# Reviewing a minibinder against a DUF1990 domain-containing protein

A tryptophan on a β-strand is the landmark of this site on the target, a DUF1990 domain-containing protein from the Terrabacteria group. The binder is a helical miniprotein of 89 residues. Every structure here, and every verdict on whether a mutation helps, harms or preserves binding, is computed rather than measured.

Target sequence: MTASVPPVQPGEGRPSDAAHWARPVSKLKVSDVPVGAINLNVEGREVVGPLQGFGQMWQNTFRVRLNGVKVSPAEVIRAWKENIASFQPSDNHFYPSLAGVKPGEVVFIDTRLPVLPGLPGILPFASGVMVLYADDECFTVMTPEGFPEAGWNTFSAYVEDECAVAQVQSIVRANDPIYEIGLRFMGGARKQEQTWTYVLTALAAHFGVAGQVQVHKTCLDPQLQWSQAKNVWHNAGIRTTLYILAAPLRWVGKLFKR

Starting binder: SMLEELKNASDDVKDLIKFAKELQEYAKDNAGDPDLVETIILSYERLDKQVEKNGKDGKTEEEKKVLADLRMLLARVFHYQFREKYKNQ

In silico complex, binder last:
């Protein structure tokens, strides 16, 4: 064995503080549902990462430089947390908890998933994400089982060449074969790019910047995880669609039970 | 190393749970270890595979907690190492 030097401890930043991290959970619990949110596909679901996904593993990075303004990373992230819903395109609804974007809190999400590239989404979808980590310059959300992609999205800001940069980075796999097909062939990847481009453009505009969003995607593992094909049973898009289609039956059932 | 210890460990569920708990403690002071991500992944995959073989009627509460803890540990270590990488550019 050659002499080895232990890795140098991480840089001057704090590696972790218990207040910045969600407490470990096996299943998500929801205490309060914000007005307008659809509480589906969250309560009772496990929190999962990319190892529990079916599809290829991708690292997707979206970033924008805030040229020409003097803002700190903390100011960028504060604005992002306070405007997490309003920076979304109009067909993509985020509902943060009343406590805000804080570790352990759920952000409910509803949207419409695309079926054909280039057309507006039509398939109803409702779920949520858990805030795994949050500090003044960064927050990360982690997905419940059944979410379209299994993994993490990290929202961060930092200084690069004396310019503030806002960034979204995901490390994900599609949840199941249906979402993998949707991502590759039914407009899912285009919708994802359009959504994050919109969000970062809105964030930049909040600071008075007409920034250009840079997109960089890297396939970390091209192999499909067929052992995870069973995830289709928890597919939140399918479950949301079935819930909505069953609504007439629930109303009819109520009429007969009086 | 923790990685070599895992590779030599038996596939008994109790041993894999014990290792997973030791790995969590190790990571508190060694989050920058370049082998840590691989070790967490291997620990999770082996434990999950063995639990599925032995517990068709469902996982015990301890097994669920340990697997959930490993999923969150992996995310913490990825986050830690990623953040340190871009801060040091």
């Amino acid at each position: 064995m050659t002499a080895s030097v232990p890795p140098v401890q991480p840089g001057e930043g704090r590696p972790s503080d218990a207040a910045h991290w969600a407490r470990p959970v096996s299943k998500l619990k929801v205490s309060d549902v914000p007005v307008g949110a659809i509480n589906l596909n969250v309560e009772g679901r496990e929190v999962v990462g990319p190892l529990q996904g079916f599809g290829q593993m991708w690292q997707n990075t979206f970033r924008v430089r805030l040229n020409g303004v003097k803002v700190s990373p903390a100011e960028v992230i504060r604005a992002w947390k306070e405007n997490i819903a309003s920076f979304q395109p109009s067909d993509n609804h985020f509902y943060p908890s009343l406590a805000g974007v804080k570790p352990g809190e759920v952000v409910f999400i509803d949207t419409r998933l695309p079926v054909l590239p280039g057309l507006p989404g039509i398939l109803p979808f409702a779920s949520g994400v858990m805030v795994l980590y949050a500090d003044d310059e960064c927050f990360t959300v982690m997905t419940p089982e059944g979410f379209p992609e299994a993994g993490w999205n990290t929202f961060s800001a930092y200084v690069e060449d004396e310019c503030a940069v806002a960034q979204v980075q995901s490390i994900v796999r599609a949840n199941d074969p249906i979402y993998e097909i949707g991502l590759r062939f039914m407009g899912g990847a285009r919708k994802q790019e359009q959504t994050w481009t919109y969000v970062l453009t809105a964030l930049a505009a909040h600071f008075g910047v007409a920034g250009q969003v840079q997109v960089h995607k890297t396939c970390l593992d091209p192999q499909l995880q067929w052992s995870q094909a069973k995830n289709v049973w928890h597919n939140a898009g399918i479950r949301t669609t079935l819930y909505i289609l069953a609504a007439p039956l629930r109303w009819v059932g109520k009429l007969f039970k009086r | 190393s923790m990685l070599e210890e895992l590779k030599n460990a038996s596939d008994d569920v109790k041993d894999l749970i014990k290792f997973a708990k030791e790995l969590q403690e190790y990571a508190k002071d060694n989050a920058g270890d370049p082998d840590l991500v691989e070790t967490i992944i291997l620990s999770y995959e082996r434990l999950d595979k063995q639990v599925e073989k032995n517990g068709k009627d469902g996982k015990t509460e301890e097994e669920k907690k340990v697997l959930a803890d490993l999923r969150m540990l992996l995310a913490r270590v990825f986050h830690y190492q990623f953040r340190e990488k871009y801060k040091n550019q």

That tryptophan, W152, shares the target's surface with nonpolar L51, M142 and I171, polar Q52 and Q169, acidic E46 and D135, and a loop tryptophan, W21. The binder meets them mainly through helix 4, with help from helix 3. Each candidate mutates the current lead, initially the starting binder, and is compared with it.

## 1. K64L + F78L

Predicted binding is reduced. In the current lead, helix 4 places K64 near the like-charged target K27, and F78 against target W152 and I171. The candidate cannot be placed reliably on the target, so its contacts are unknown. Losing the aromatic ring may outweigh any relief of charge repulsion, though neither mutation is tested alone.

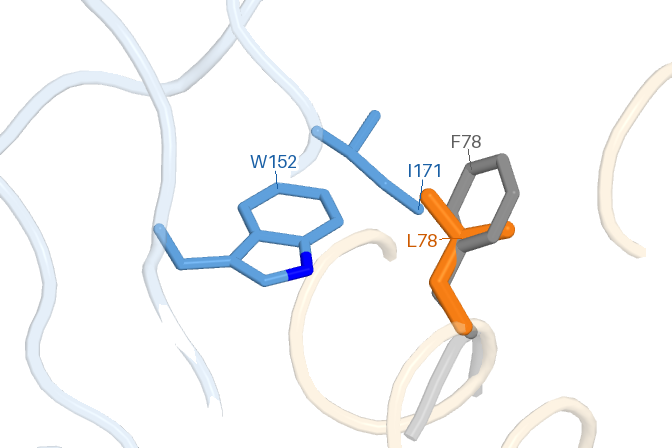
F78L beside target W152 and I171, with the old side chain gray, the new one orange and target residues blue. Here and below, any dashes link polar atoms that lie close in one sampled model; the discussion ignores those that don't recur across predictions.

## 2. Y44D + F78Q

This pair has lower predicted affinity. On helix 3, D44 keeps the tyrosine's hydrogen bond to target Q52 but gives up its packing against L51 and Q52. Binder Q78 reaches target W152 but no longer I171. Binder R71 also loses its hydrogen bond to the target's V47 backbone, and binder L74 leaves W152. Smaller, polar side chains probably cover this nonpolar surface poorly.

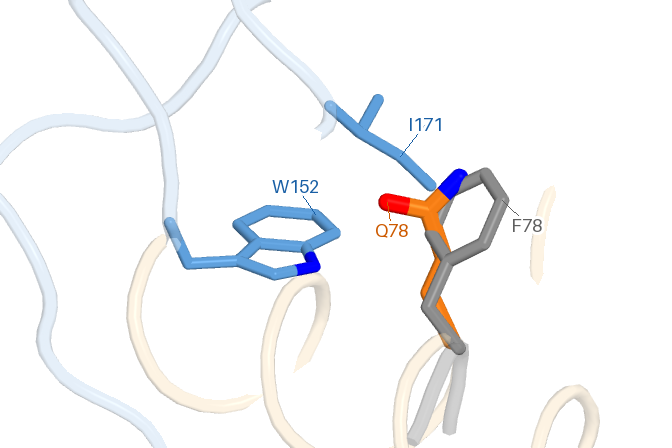
F78Q with target W152 and I171.

## 3. R76I

Predicted binding is essentially unchanged, and the current lead stays. Isoleucine on helix 4 lies against target W21, as arginine does, suggesting that this contact depends more on hydrocarbon than on charge.

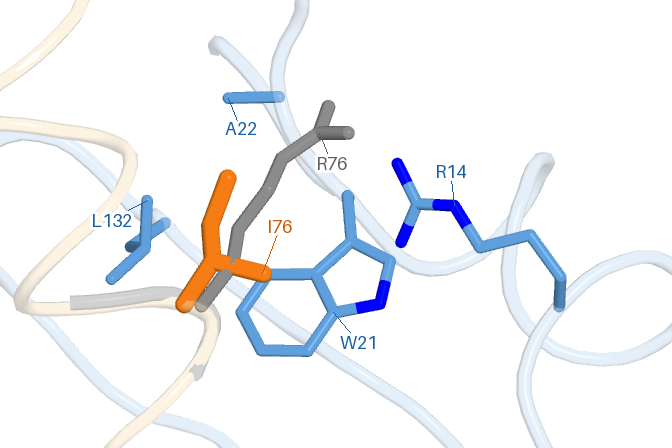
R76I with target R14, W21, A22 and L132.

## 4. Y44H + R71Y

Predicted binding is much weaker. In the current lead, R71 on helix 4 forms a salt bridge with target E46, hydrogen-bonds to the V47 backbone and rests against Q52, which binder Y44 also engages. No dependable model of the new complex emerges. Tyrosine cannot replace the salt bridge and histidine offers target L51 a smaller ring, so either mutation could be responsible.

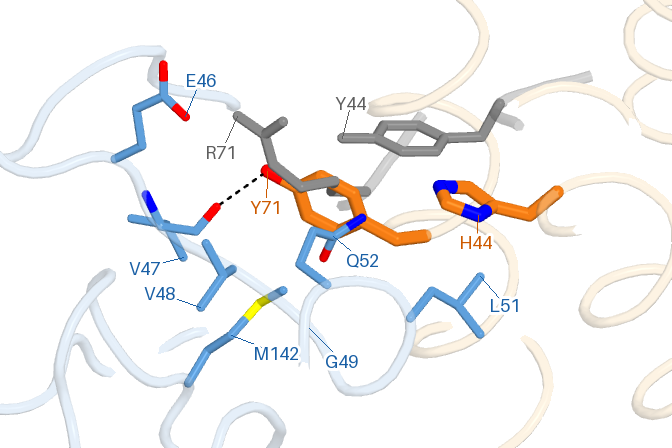
R71Y and Y44H with target residues including E46, V47, L51 and Q52.

## 5. A75Y + R76L

Predicted affinity is far lower. Binder A75, on helix 4, sits against target M142 and W152, while binder R76 meets W21. The candidate's placement is too uncertain to give contacts. Since isoleucine is tolerated at position 76, the likelier cause is a tyrosine crowding a space suited to a methyl group.

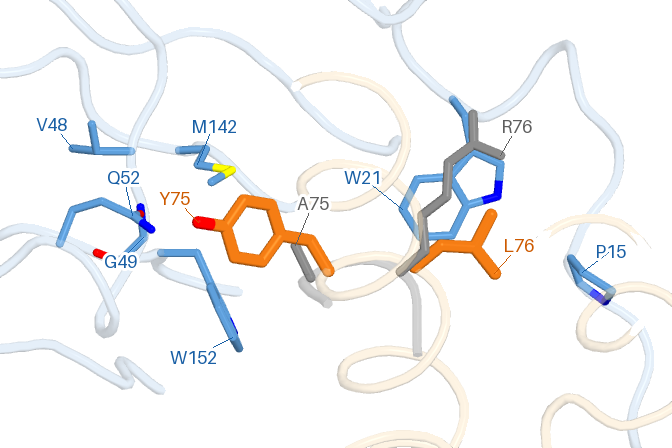
A75Y and R76L with target residues including W21, M142 and W152.

## 6. Y86Q

Predicted binding is improved, and this candidate becomes the current lead. Near the end of helix 4, glutamine preserves the contact with target Y158 and adds a hydrogen bond to S156. A flexible amide may suit this partly polar strand surface better than a ring, even though binder R83 loses its salt bridge to target D135.

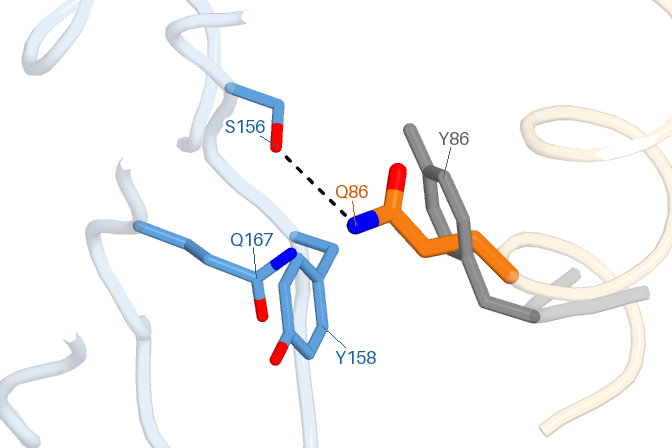
Y86Q with target S156, Y158 and Q167.

## 7. Y44R + D69N

Predicted binding is sharply reduced. Binder R44 only grazes target Q52, losing the tyrosine's hydrogen bond and its contact with L51. Binder position 69, on helix 4, just brushes target P24 both before and after. The contacts thus point to Y44R, without isolating it.

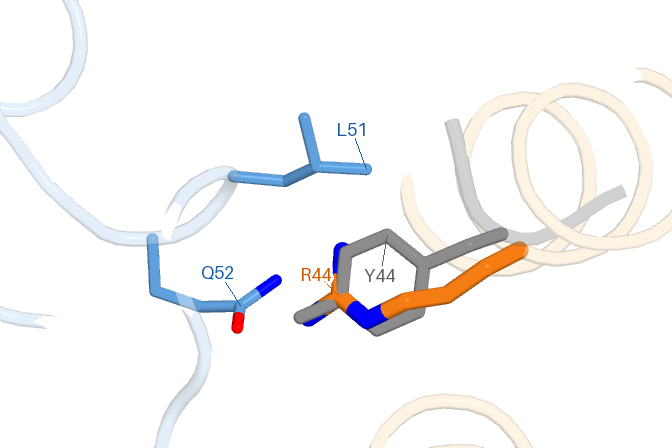
Y44R with target L51 and Q52.

## 8. R76K

Predicted affinity is about the same, so the mutation is not kept. The binder shifts on the target, but lysine still leans on target W21, presumably through a hydrocarbon stem much like arginine's.

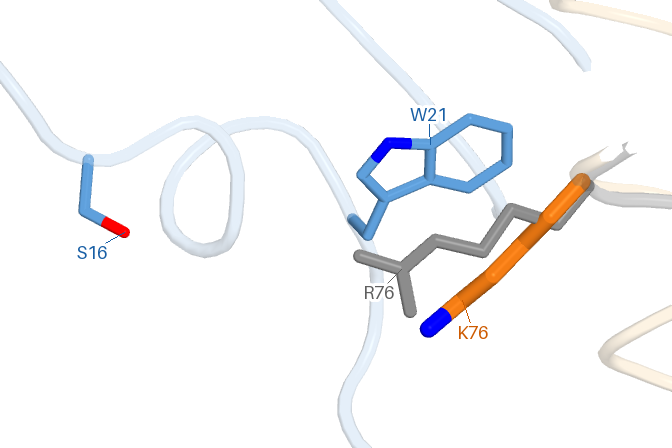
R76K with target S16 and W21.

## 9. F82E

Predicted binding is stronger, and F82E joins Y86Q in the current lead. The phenylalanine on helix 4 lies against target Q169, whereas glutamate hardly reaches it. Binder R83 trades its salt bridge with target E137 for one with D135, binder K28 gains contact with target S16, and binder Q86 loses its hydrogen bond to target S156. A polar residue may be more comfortable beside a glutamine, but these mixed changes do not clearly explain the gain.

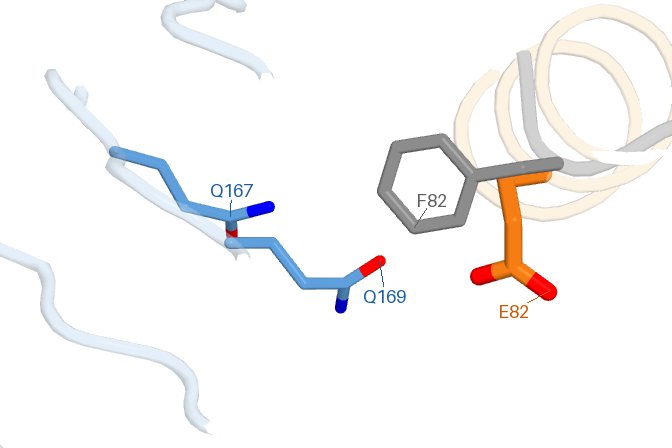
F82E with target Q167 and Q169.

## 10. H79W

The result is weaker predicted binding. Histidine on helix 4 contacts target W21 and Y133 and hydrogen-bonds to T140. Tryptophan retains Y133 but exchanges the others for C138 and T154. Binder M72 gains target L132, while binder R71 loses its salt bridge to target E46 and binder Y80 leaves target R14. The larger ring seems to disturb the fit along the helix.

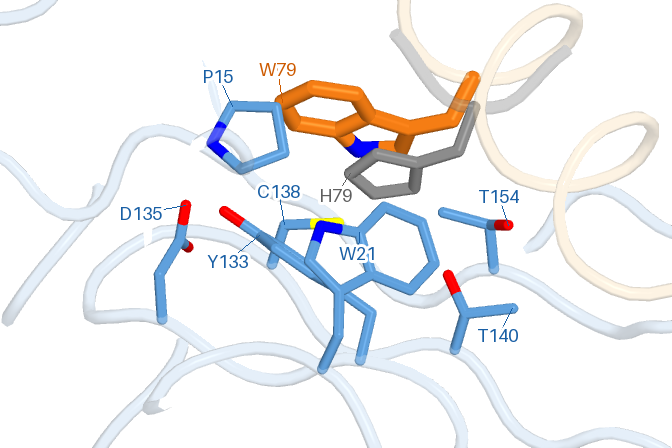
H79W with target residues including W21, Y133, C138, T140 and T154.

## 11. K28H + R76V

Together these lower predicted affinity. On helix 2, H28 loses the lysine's contact with target S16. In the current lead, binder R76 hydrogen-bonds to the target backbone at P15 and A22; valine keeps the packing against P15 and W21 but cannot make those bonds. Binder H79 and Y80 also lose target T140 and R14, respectively, although binder R83 regains E137. Either mutation may contribute.

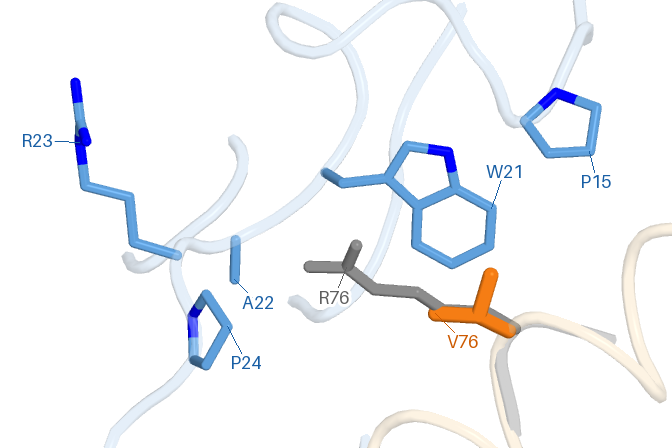
R76V with target P15, W21, A22, R23 and P24.

## 12. R83N

Predicted binding is reduced. Arginine on helix 4 hydrogen-bonds to target Y133, pairs with D135 and rests against C138, while asparagine holds no lasting contact. Binder H79 picks up C138, but contacts with target P15 and S16 are lost. This acidic region appears to favor arginine's reach and positive charge.

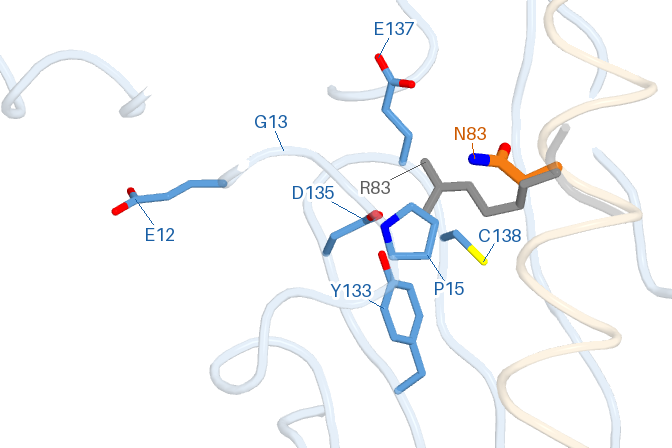
R83N with target residues including Y133, D135, E137 and C138.

## 13. L74M + K87F

Predicted affinity is lower with these helix 4 mutations. Binder M74 touches target L51 and W152 just as leucine does. Binder F87 settles against target R14, replacing the lysine's marginal contact with E12. The contacts do not explain the decline.

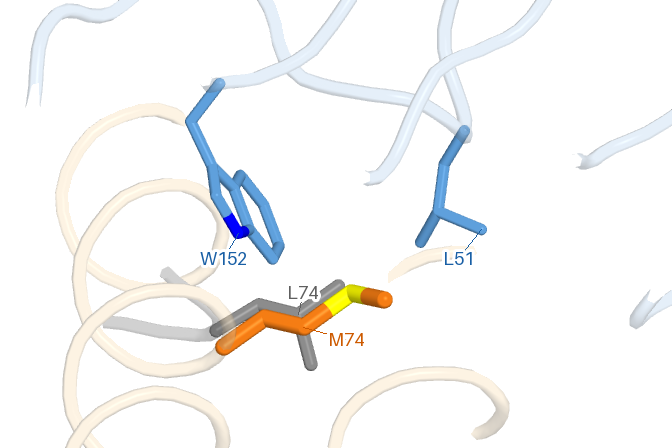
L74M with target L51 and W152.

## 14. A68N + L74Y

Predicted affinity is higher, and both helix 4 mutations enter the current lead. Binder Y74 keeps target L51 and W152 and extends to P50 and M57, while binder N68 gives up the alanine's contact with target S26.

The binder shifts, and its R71 gains a hydrogen bond to target Q52 and contact with M142. In exchange, contacts with target P15, S16 and P24 are lost, and binder E45 approaches the like-charged target D221. Broader nonpolar coverage by tyrosine is a plausible reason for the gain, but the two mutations are not separated.

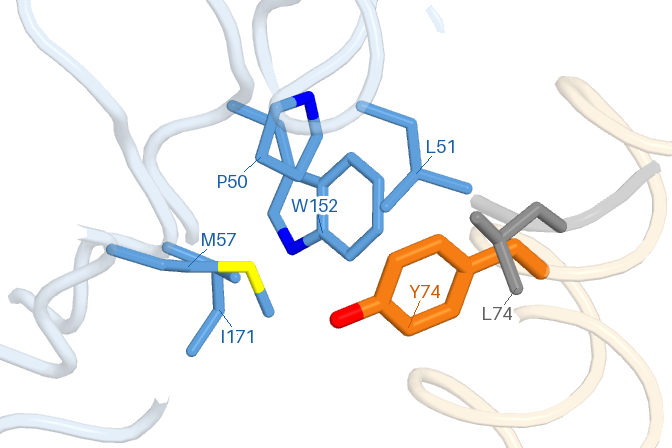
L74Y with target P50, L51, M57, W152 and I171.

## 15. V51A

Predicted binding is effectively unchanged, and the current lead keeps its valine. Neither side chain at this helix 3 position makes sustained contact with the target, which probably explains the indifference.

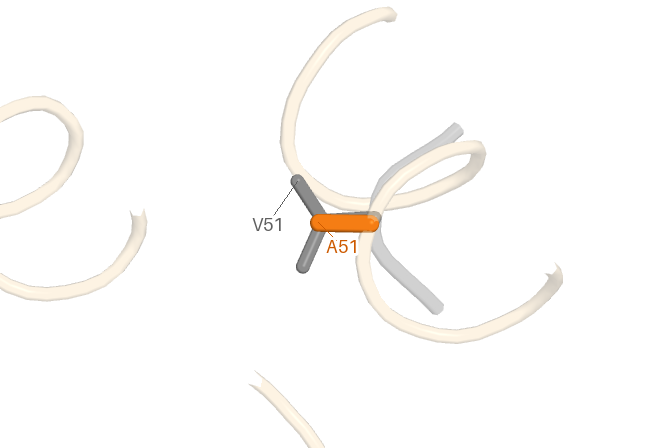
V51A, with no target residue near enough to be drawn.

## 16. V51A + M72L

This pair leaves predicted affinity about level and is not carried forward. Binder A51 again stays clear of the target. On helix 4, L72 keeps the methionine's contact with target M142 and adds P24, suggesting that either nonpolar side chain serves.

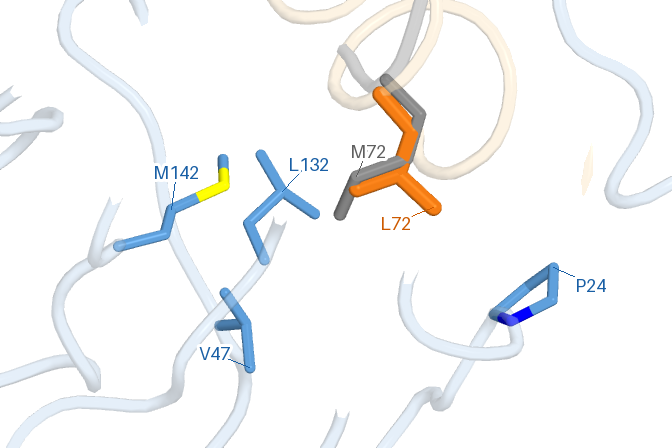
M72L with target P24, V47, L132 and M142.

## 17. H79W

On the current lead, which now includes A68N + L74Y, this mutation makes predicted binding much weaker. Tryptophan keeps the histidine's contacts with target W21 and Y133, adds G13 and C138, and hydrogen-bonds to T140. The binder moves, gaining hydrogen bonds to the target backbone at V25 and A22, while its R71 loses the hydrogen bond to target Q52 and the contact with M142.

The contacts alone do not account for so large a drop. Both H79W candidates do disturb binder R71, hinting that the bulky ring is accommodated at a cost elsewhere.

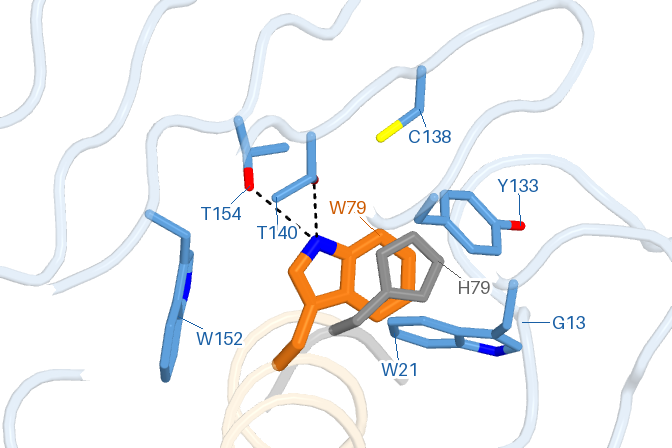
H79W with target residues including G13, W21, Y133, C138 and T140.

## The best design and what the target wants

Candidate 14 is the best overall. It carries A68N + L74Y + F82E + Y86Q, and its predicted binding is much stronger than the starting binder's. Its interface is modelled with confidence and includes hydrogen bonds from binder E82 to target Q169 and from binder Q86 to target S156.

Final binder: SMLEELKNASDDVKDLIKFAKELQEYAKDNAGDPDLVETIILSYERLDKQVEKNGKDGKTEEEKKVLNDLRMLYARVFHYQEREKQKNQ

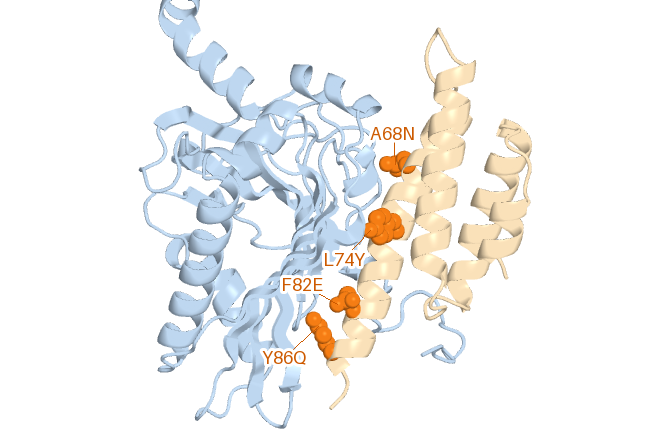
The final complex, with the target pale blue, the binder pale orange and side chains that differ from the start as orange spheres.

The predictions favor aromatic binder residues Y44, Y74 and F78 over the target's nonpolar patch of L51, W152 and I171, with a small residue at binder position 75. These preferences are inferred from paired mutations. On either side of that patch, they favor binder R71 facing target E46 and binder R83 facing target D135, though only R83 is tested alone. Single mutations also support histidine over tryptophan at binder position 79, and polar E82 and Q86 over aromatic rings.

Binder positions 51 and 72 accept the nonpolar replacements tried. Position 76 accepts isoleucine or lysine in earlier leads, although valine paired with K28H fares worse. The predictions argue against large rings at 75 or 79, against replacing the aromatics at 44 and 78, and against giving up the arginines at 71 and 83.